Target, a c-type cytochrome from Guyparkeria sp.: MRSTIAGLAGLAFALMGPQAMAADADAGKSKYDSVCAACHGAKGEGSDVYPSLQGQSQDEVAEVLALYKAGDKEALKEKGLAGDDYAQMAPNAASLSEDDMKNLGAYIESL

Starting design, a 65-residue minibinder: SPEVEEMRREFRELTGMSNFAFNRALMKFRRFLRERGLEGLPVEEKIRLFREFLREFVREVRRAQ

Folding the sequences together gives this model.
Amino acid sequence: MRSTIAGLAGLAFALMGPQAMAADADAGKSKYDSVCAACHGAKGEGSDVYPSLQGQSQDEVAEVLALYKAGDKEALKEKGLAGDDYAQMAPNAASLSEDDMKNLGAYIESL
Amino acid sequence: SPEVEEMRREFRELTGMSNFAFNRALMKFRRFLRERGLEGLPVEEKIRLFREFLREFVREVRRAQ
Repeated sequence: MRSTIAGLAGLAFALMGPQAMAADADAGKSKYDSVCAACHGAKGEGSDVYPSLQGQSQDEVAEVLALYKAGDKEALKEKGLAGDDYAQMAPNAASLSEDDMKNLGAYIESL
Repeated sequence: SPEVEEMRREFRELTGMSNFAFNRALMKFRRFLRERGLEGLPVEEKIRLFREFLREFVREVRRAQ
């Protein structure tokens, strides 16, 4: 069985696949301006009605958008995002792709 | 801002909730201060008041369906 371990080396290689590319903040800005800015402001500053998006990490933004898209209300409630937040955000998250969410995360983190 | 980062740390320590929840709590807190003419309070007073405000915020979140 000594030589049959060659597959493990191939598996390790697959774990480092090229799909681990960085998010694209320029694409994120374009999506943000079209989907998010009307409510959250041009710089994510928020208002009396819509919360600020400043101070968020890239990964947290992507995670929360995915939860809204998936309709995972219990996970959202655990994060303190319950009630009216869901009704306003879910439609805006529904059409976002995984790439959109990563790219938005990168852009919003810079705000 | 140093003020906002201090409030974020307090929020996380007292509630364990997300940064998104913090931004929502901060929005509500700023509205509370504005409605009462308290926006000019010293930072230390605002942070103390924020801690008290968070007790109600947590109750509201936990009651939501």

The site is mostly loop. One target stretch runs from Ser47 to Gln56, beside helical Glu60 and Val64, and another runs from Lys77 to Asp85, with a loop beginning at Gly80. The binder lays helix 2 across this surface, with further contacts from the preceding loop and from helix 3. All structures and binding outcomes here are computed, and none is measured. Each mutant is compared with the baseline, the best design up to that point.

## Mutant 1: A64R

The predicted summary for A64R is a neutral change. Ala64, in the binder's C-terminal loop, only grazes target Lys77, Ala82 and Gly83. Arginine brushes Ala82 and finds no charged partner, while binder Arg24 picks up contact with target Leu81. The starting design remains the baseline.

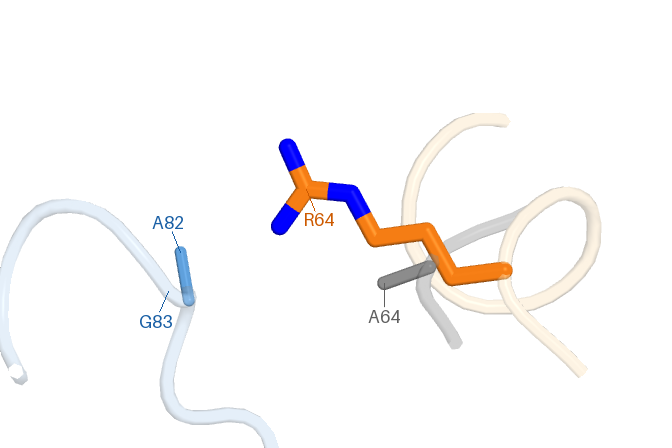
A64R near target Ala82 and Gly83, with the old binder laid onto the new pose, the old side chain gray, the new one orange and target residues blue. Throughout, dashed lines are the polar contacts of just the one model drawn; a bond that most other predictions lack is treated as absent in the text.

## Mutant 2: M17F

Once M17F is considered, binding is expected to increase greatly relative to the baseline. Met17, in the loop before binder helix 2, rests on target Gly80. Phenylalanine covers Lys79 as well, and the backbone of binder Phe20 gains a hydrogen bond to target Gln56. Glycine leaves the backbone exposed, so a flat, rigid ring probably fits here better than a flexible chain. M17F is carried forward.

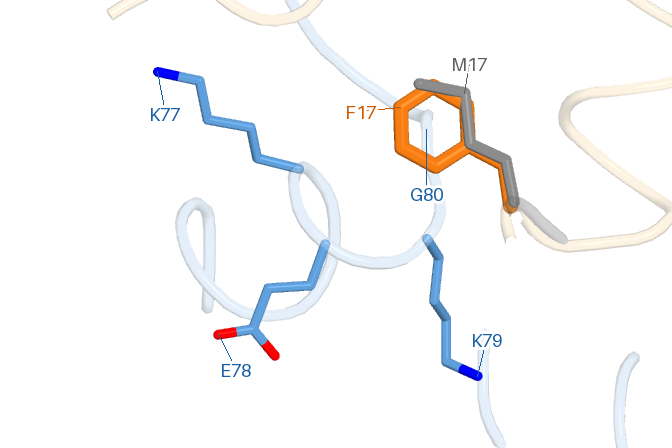
M17F beside target Lys77, Glu78, Lys79 and Gly80.

## Mutant 3: R62Q

Under R62Q, interaction with the target is predicted to be essentially unaffected. Arg62, in binder helix 3, hydrogen-bonds to target Lys77 through its backbone, whereas glutamine makes only glancing contact. Neither that bond nor the positive charge seems to count for much, and the swap is dropped.

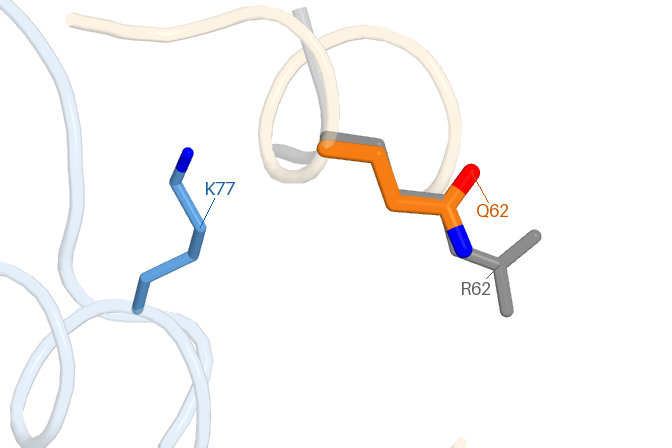
R62Q near target Lys77.

## Mutant 4: R34K

The model gives largely unaltered binding for R34K. Arg34, in binder helix 2, forms a salt bridge with target Asp48, and lysine preserves it. Binder Phe20 loses contact with target Leu53 at no evident cost. Either positive side chain appears to serve, and the baseline keeps arginine.

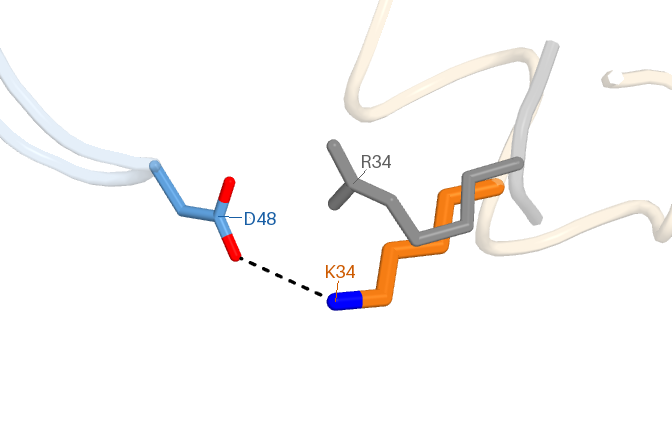
R34K beside target Asp48.

## Mutant 5: S18D

With S18D in place, the target is predicted to be engaged less well than by the baseline. Binder loop residue Ser18 hydrogen-bonds to the backbone of target Lys79 through both its hydroxyl and its own backbone. Aspartate trades these bonds for a salt bridge with Lys79 and brings negative charge close to target Glu60. Binder Phe20 also loses its contact with target Leu53 and its bond to Gln56. The salt bridge probably cannot repay the repulsion and lost anchoring, so serine stays.

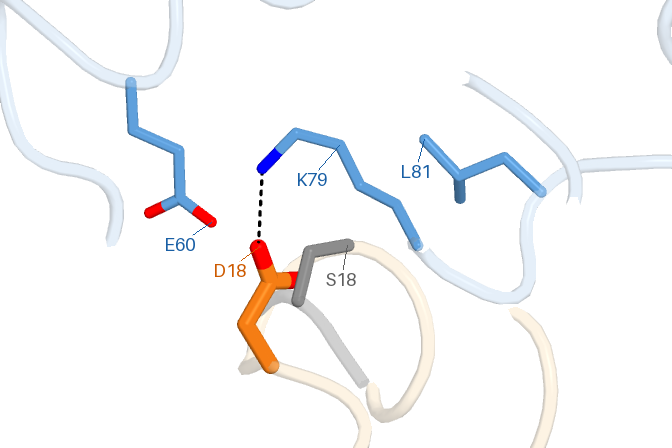
S18D with target Glu60, Lys79 and Leu81.

## Mutant 6: M27R

M27R amounts to a large predicted setback. Met27, in binder helix 2, lies along target Asp48, Val49, Tyr50 and Pro51. Arginine hydrogen-bonds to the Asp48 backbone but gives up that packing, and a new bond from the backbone of binder Asn19 to target Glu60 does not compensate. A long, charged side chain seems unable to settle against this largely nonpolar stretch. Methionine stays.

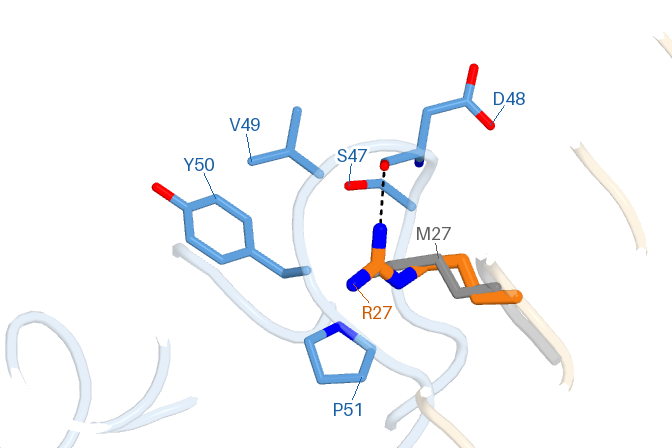
M27R along the target loop from Ser47 to Pro51.

## Mutant 7: F20L

With F20L, binding is expected to rise above the baseline. Phe20, early in binder helix 2, touches target Leu53, Gln56, Val61, Val64 and Leu81. Leucine retains only the packing with Gln56 and Leu81, but neighbouring binder Asn19 gains a hydrogen bond to target Glu60. The ring may be too bulky to let the helix seat well, despite everything it touches. F20L joins M17F in the baseline.

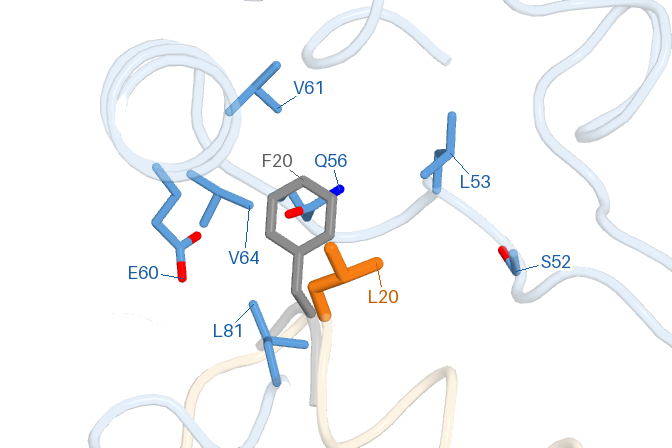
F20L among target Leu53, Gln56, Val61, Val64 and Leu81.

## Mutant 8: L20N

Under L20N, the predicted interaction is about as favourable as before. Binder Leu20 sits against target Gln56 and Leu81. Asparagine keeps both, reaches Val64, and hydrogen-bonds to Gln56 through its side chain and to Glu60 through its backbone. The two residues are similar in size, which suggests that size matters more than hydrophobicity here. Leucine is retained.

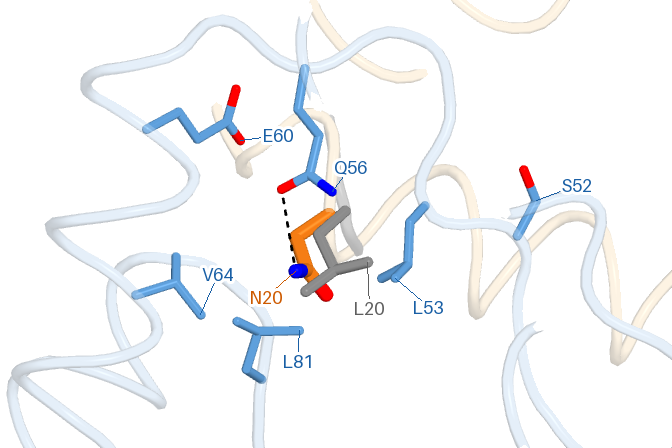
L20N with target Gln56, Glu60, Val64 and Leu81.

## Mutant 9: M7L

Modelling of M7L points to improved binding. Neither methionine nor leucine at this position in binder helix 1 makes lasting contact with the target. Elsewhere, binder Asn19 comes against target Gly55 and binder Leu20 against target Pro51, while binder Val61 and Ala64 lose contact with target Lys77 and Ala82, respectively. No direct contact explains the gain, though altered packing within the binder could shift its helices. M7L is added to the baseline.

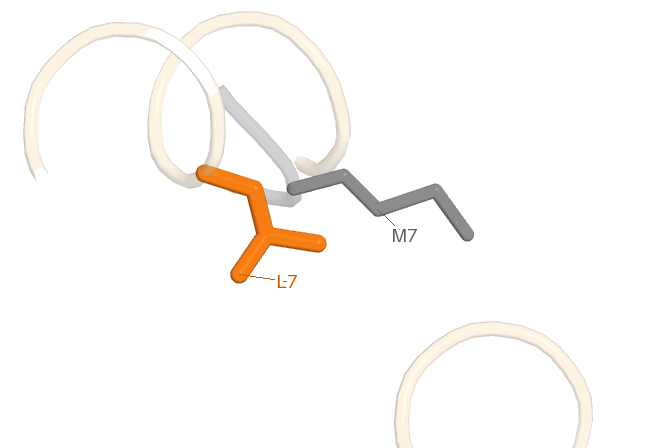
M7L, with no target residue close enough to be drawn.

## Mutant 10: F17L

With F17L in place, the modelled binder engages the target less well than the baseline does. Binder loop residue Phe17 by now spans target Glu78, Lys79 and Gly80, and leucine reaches only the last two. Like methionine, it is hydrophobic but lacks a broad, flat face, which may be what this surface rewards. Phenylalanine stays.

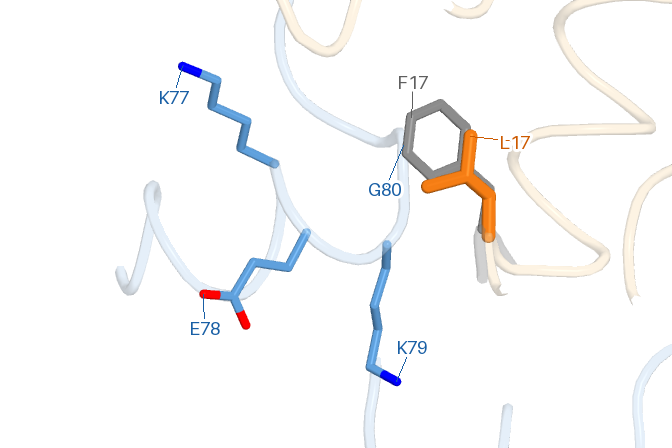
F17L beside target Lys77, Glu78, Lys79 and Gly80.

## Mutant 11: L20F

The prediction for L20F is a large setback. Binder Leu20 now nestles against target Pro51 and Leu81. The restored ring leaves Pro51 and again reaches Leu53, Gln56, Val61 and Val64 alongside Leu81. Binder Asn19 loses its packing with target Gly55 and Glu60, although binder Arg12 gains a salt bridge to Glu60. As in the forward swap, the ring appears to make its contacts at its neighbour's expense. The baseline keeps leucine.

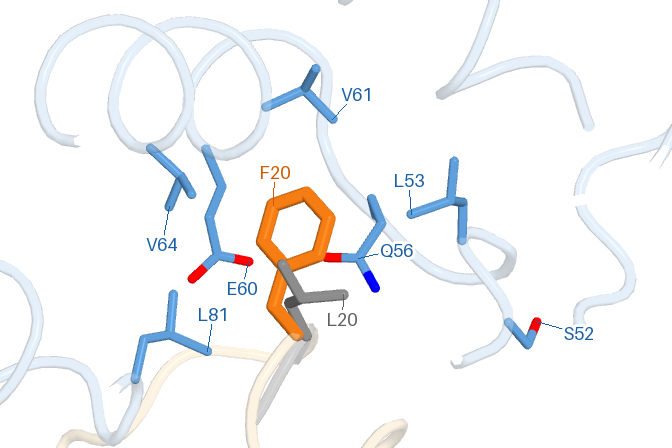
L20F among target Leu53, Gln56, Val61, Val64 and Leu81.

## Mutant 12: M27Q

After M27Q, binding is expected to stay roughly level with the baseline. Glutamine preserves binder Met27's packing from target Asp48 to Pro51 and adds a hydrogen bond to the Asp48 backbone. Binder Arg31 exchanges its own bond to that backbone for a salt bridge with Asp48, and binder Arg24 bonds to the backbone of target Val49. Since arginine at position 27 also makes the Asp48 bond, packing is the likelier requirement. The swap is not kept.

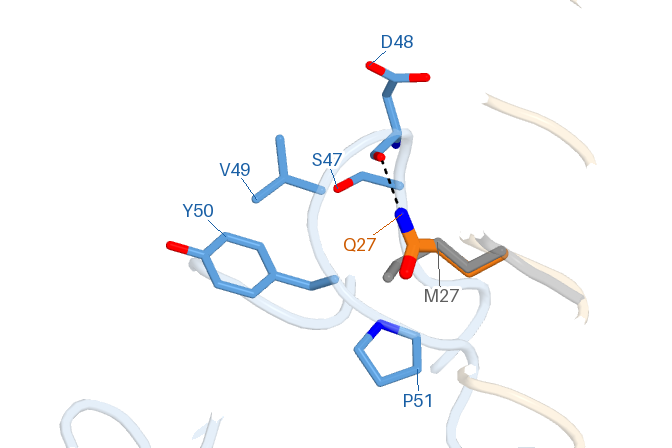
M27Q along the target loop from Ser47 to Pro51.

## Mutant 13: R24A

R24A is predicted to leave the interaction much as it is. Arg24, in binder helix 2, touches target Pro51 and forms a salt bridge with Asp85. Alanine keeps only the Pro51 contact, while binder Arg12 gains a salt bridge with target Glu60. The bridge to Asp85 is apparently either minor or replaceable. Arginine remains in the baseline.

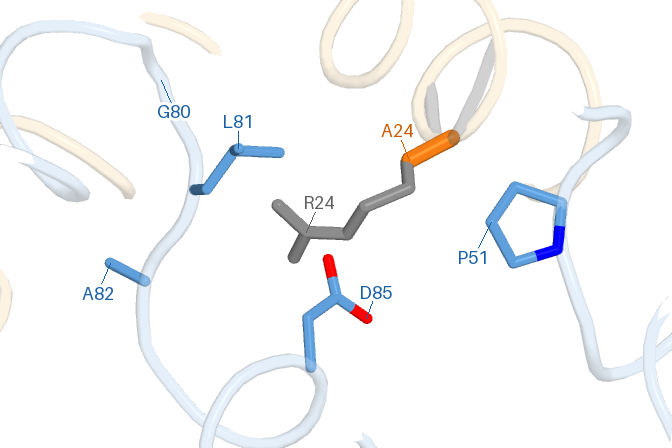
R24A near target Pro51 and Asp85.

## Mutant 14: A21D

The computed result for A21D is severely impaired binding. Ala21, in binder helix 2, sits directly against target Gly80. With aspartate, the complex cannot be placed reliably, so there are no new contacts to interpret. A larger, charged group plausibly has neither room nor a partner so near the target backbone. Alanine stays.

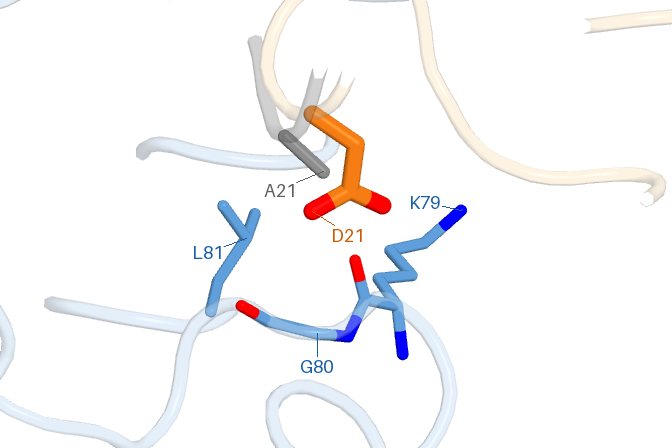
A21D near target Lys79, Gly80 and Leu81.

## Mutant 15: R62A

Carrying R62A, the binder is expected to engage the target about as well as the baseline. The hydrogen bond from this helix 3 position to target Lys77 survives, since it uses the binder's backbone. Binder Arg12 gains a salt bridge with target Glu60, and binder Ala64 regains contact with target Ala82. As with glutamine, the arginine side chain looks dispensable. The baseline is unchanged.

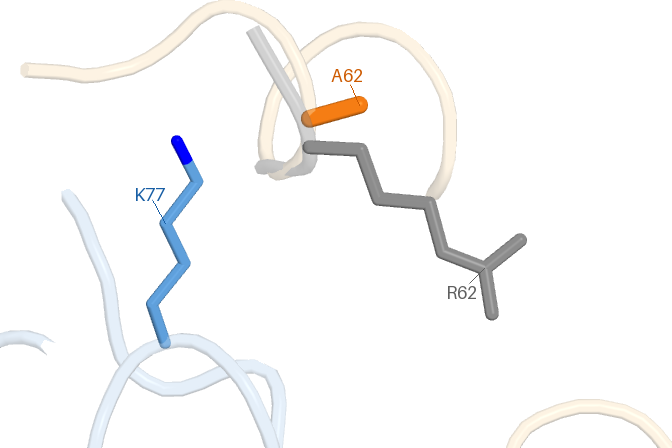
R62A near target Lys77.

## Mutant 16: R12K

R12K comes out as a neutral change in predicted binding. Arg12, in binder helix 1, only skims target Glu60, and lysine has no persistent target contact. There seems to be little to lose at this peripheral position, and the swap is not adopted.

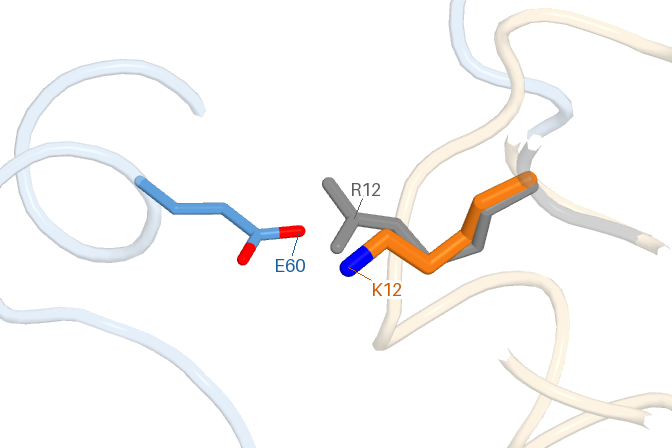
R12K near target Glu60.

## The resulting design

The best design is M7L+M17F+F20L, which has a confidently modelled interface and is predicted to bind far better than the starting design.

Final sequence: SPEVEELRREFRELTGFSNLAFNRALMKFRRFLRERGLEGLPVEEKIRLFREFLREFVREVRRAQ

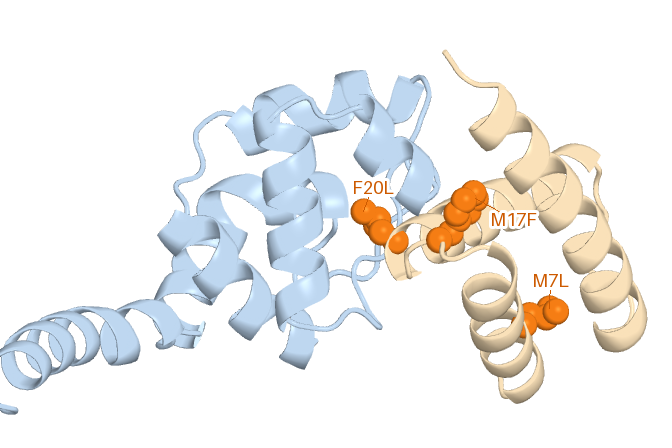
The whole final complex, with the target pale blue, the binder pale orange and the side chains changed by M7L+M17F+F20L as orange spheres.

## What this target wants

The predictions favour a close fit to the target's loops, carried mainly by binder positions 17 to 21 and 27. Against target Glu78 to Gly80, they favour aromatic phenylalanine at 17, serine at 18 to bond with the Lys79 backbone, and small alanine at 21. Position 20 does best with a medium-sized residue, leucine or asparagine, which seems to let binder Asn19 settle against target Glu60. Position 27 suits an uncharged chain, methionine or glutamine, that lies along target Asp48 to Pro51. Away from the interface, leucine is preferred to methionine at 7.

The swaps tried at binder positions 12, 24, 34, 62 and 64 change predicted binding little, even when a salt bridge is lost. The models argue against aspartate at 18 or 21, arginine at 27, a bulky ring at 20, and replacing the ring at 17 with methionine or leucine.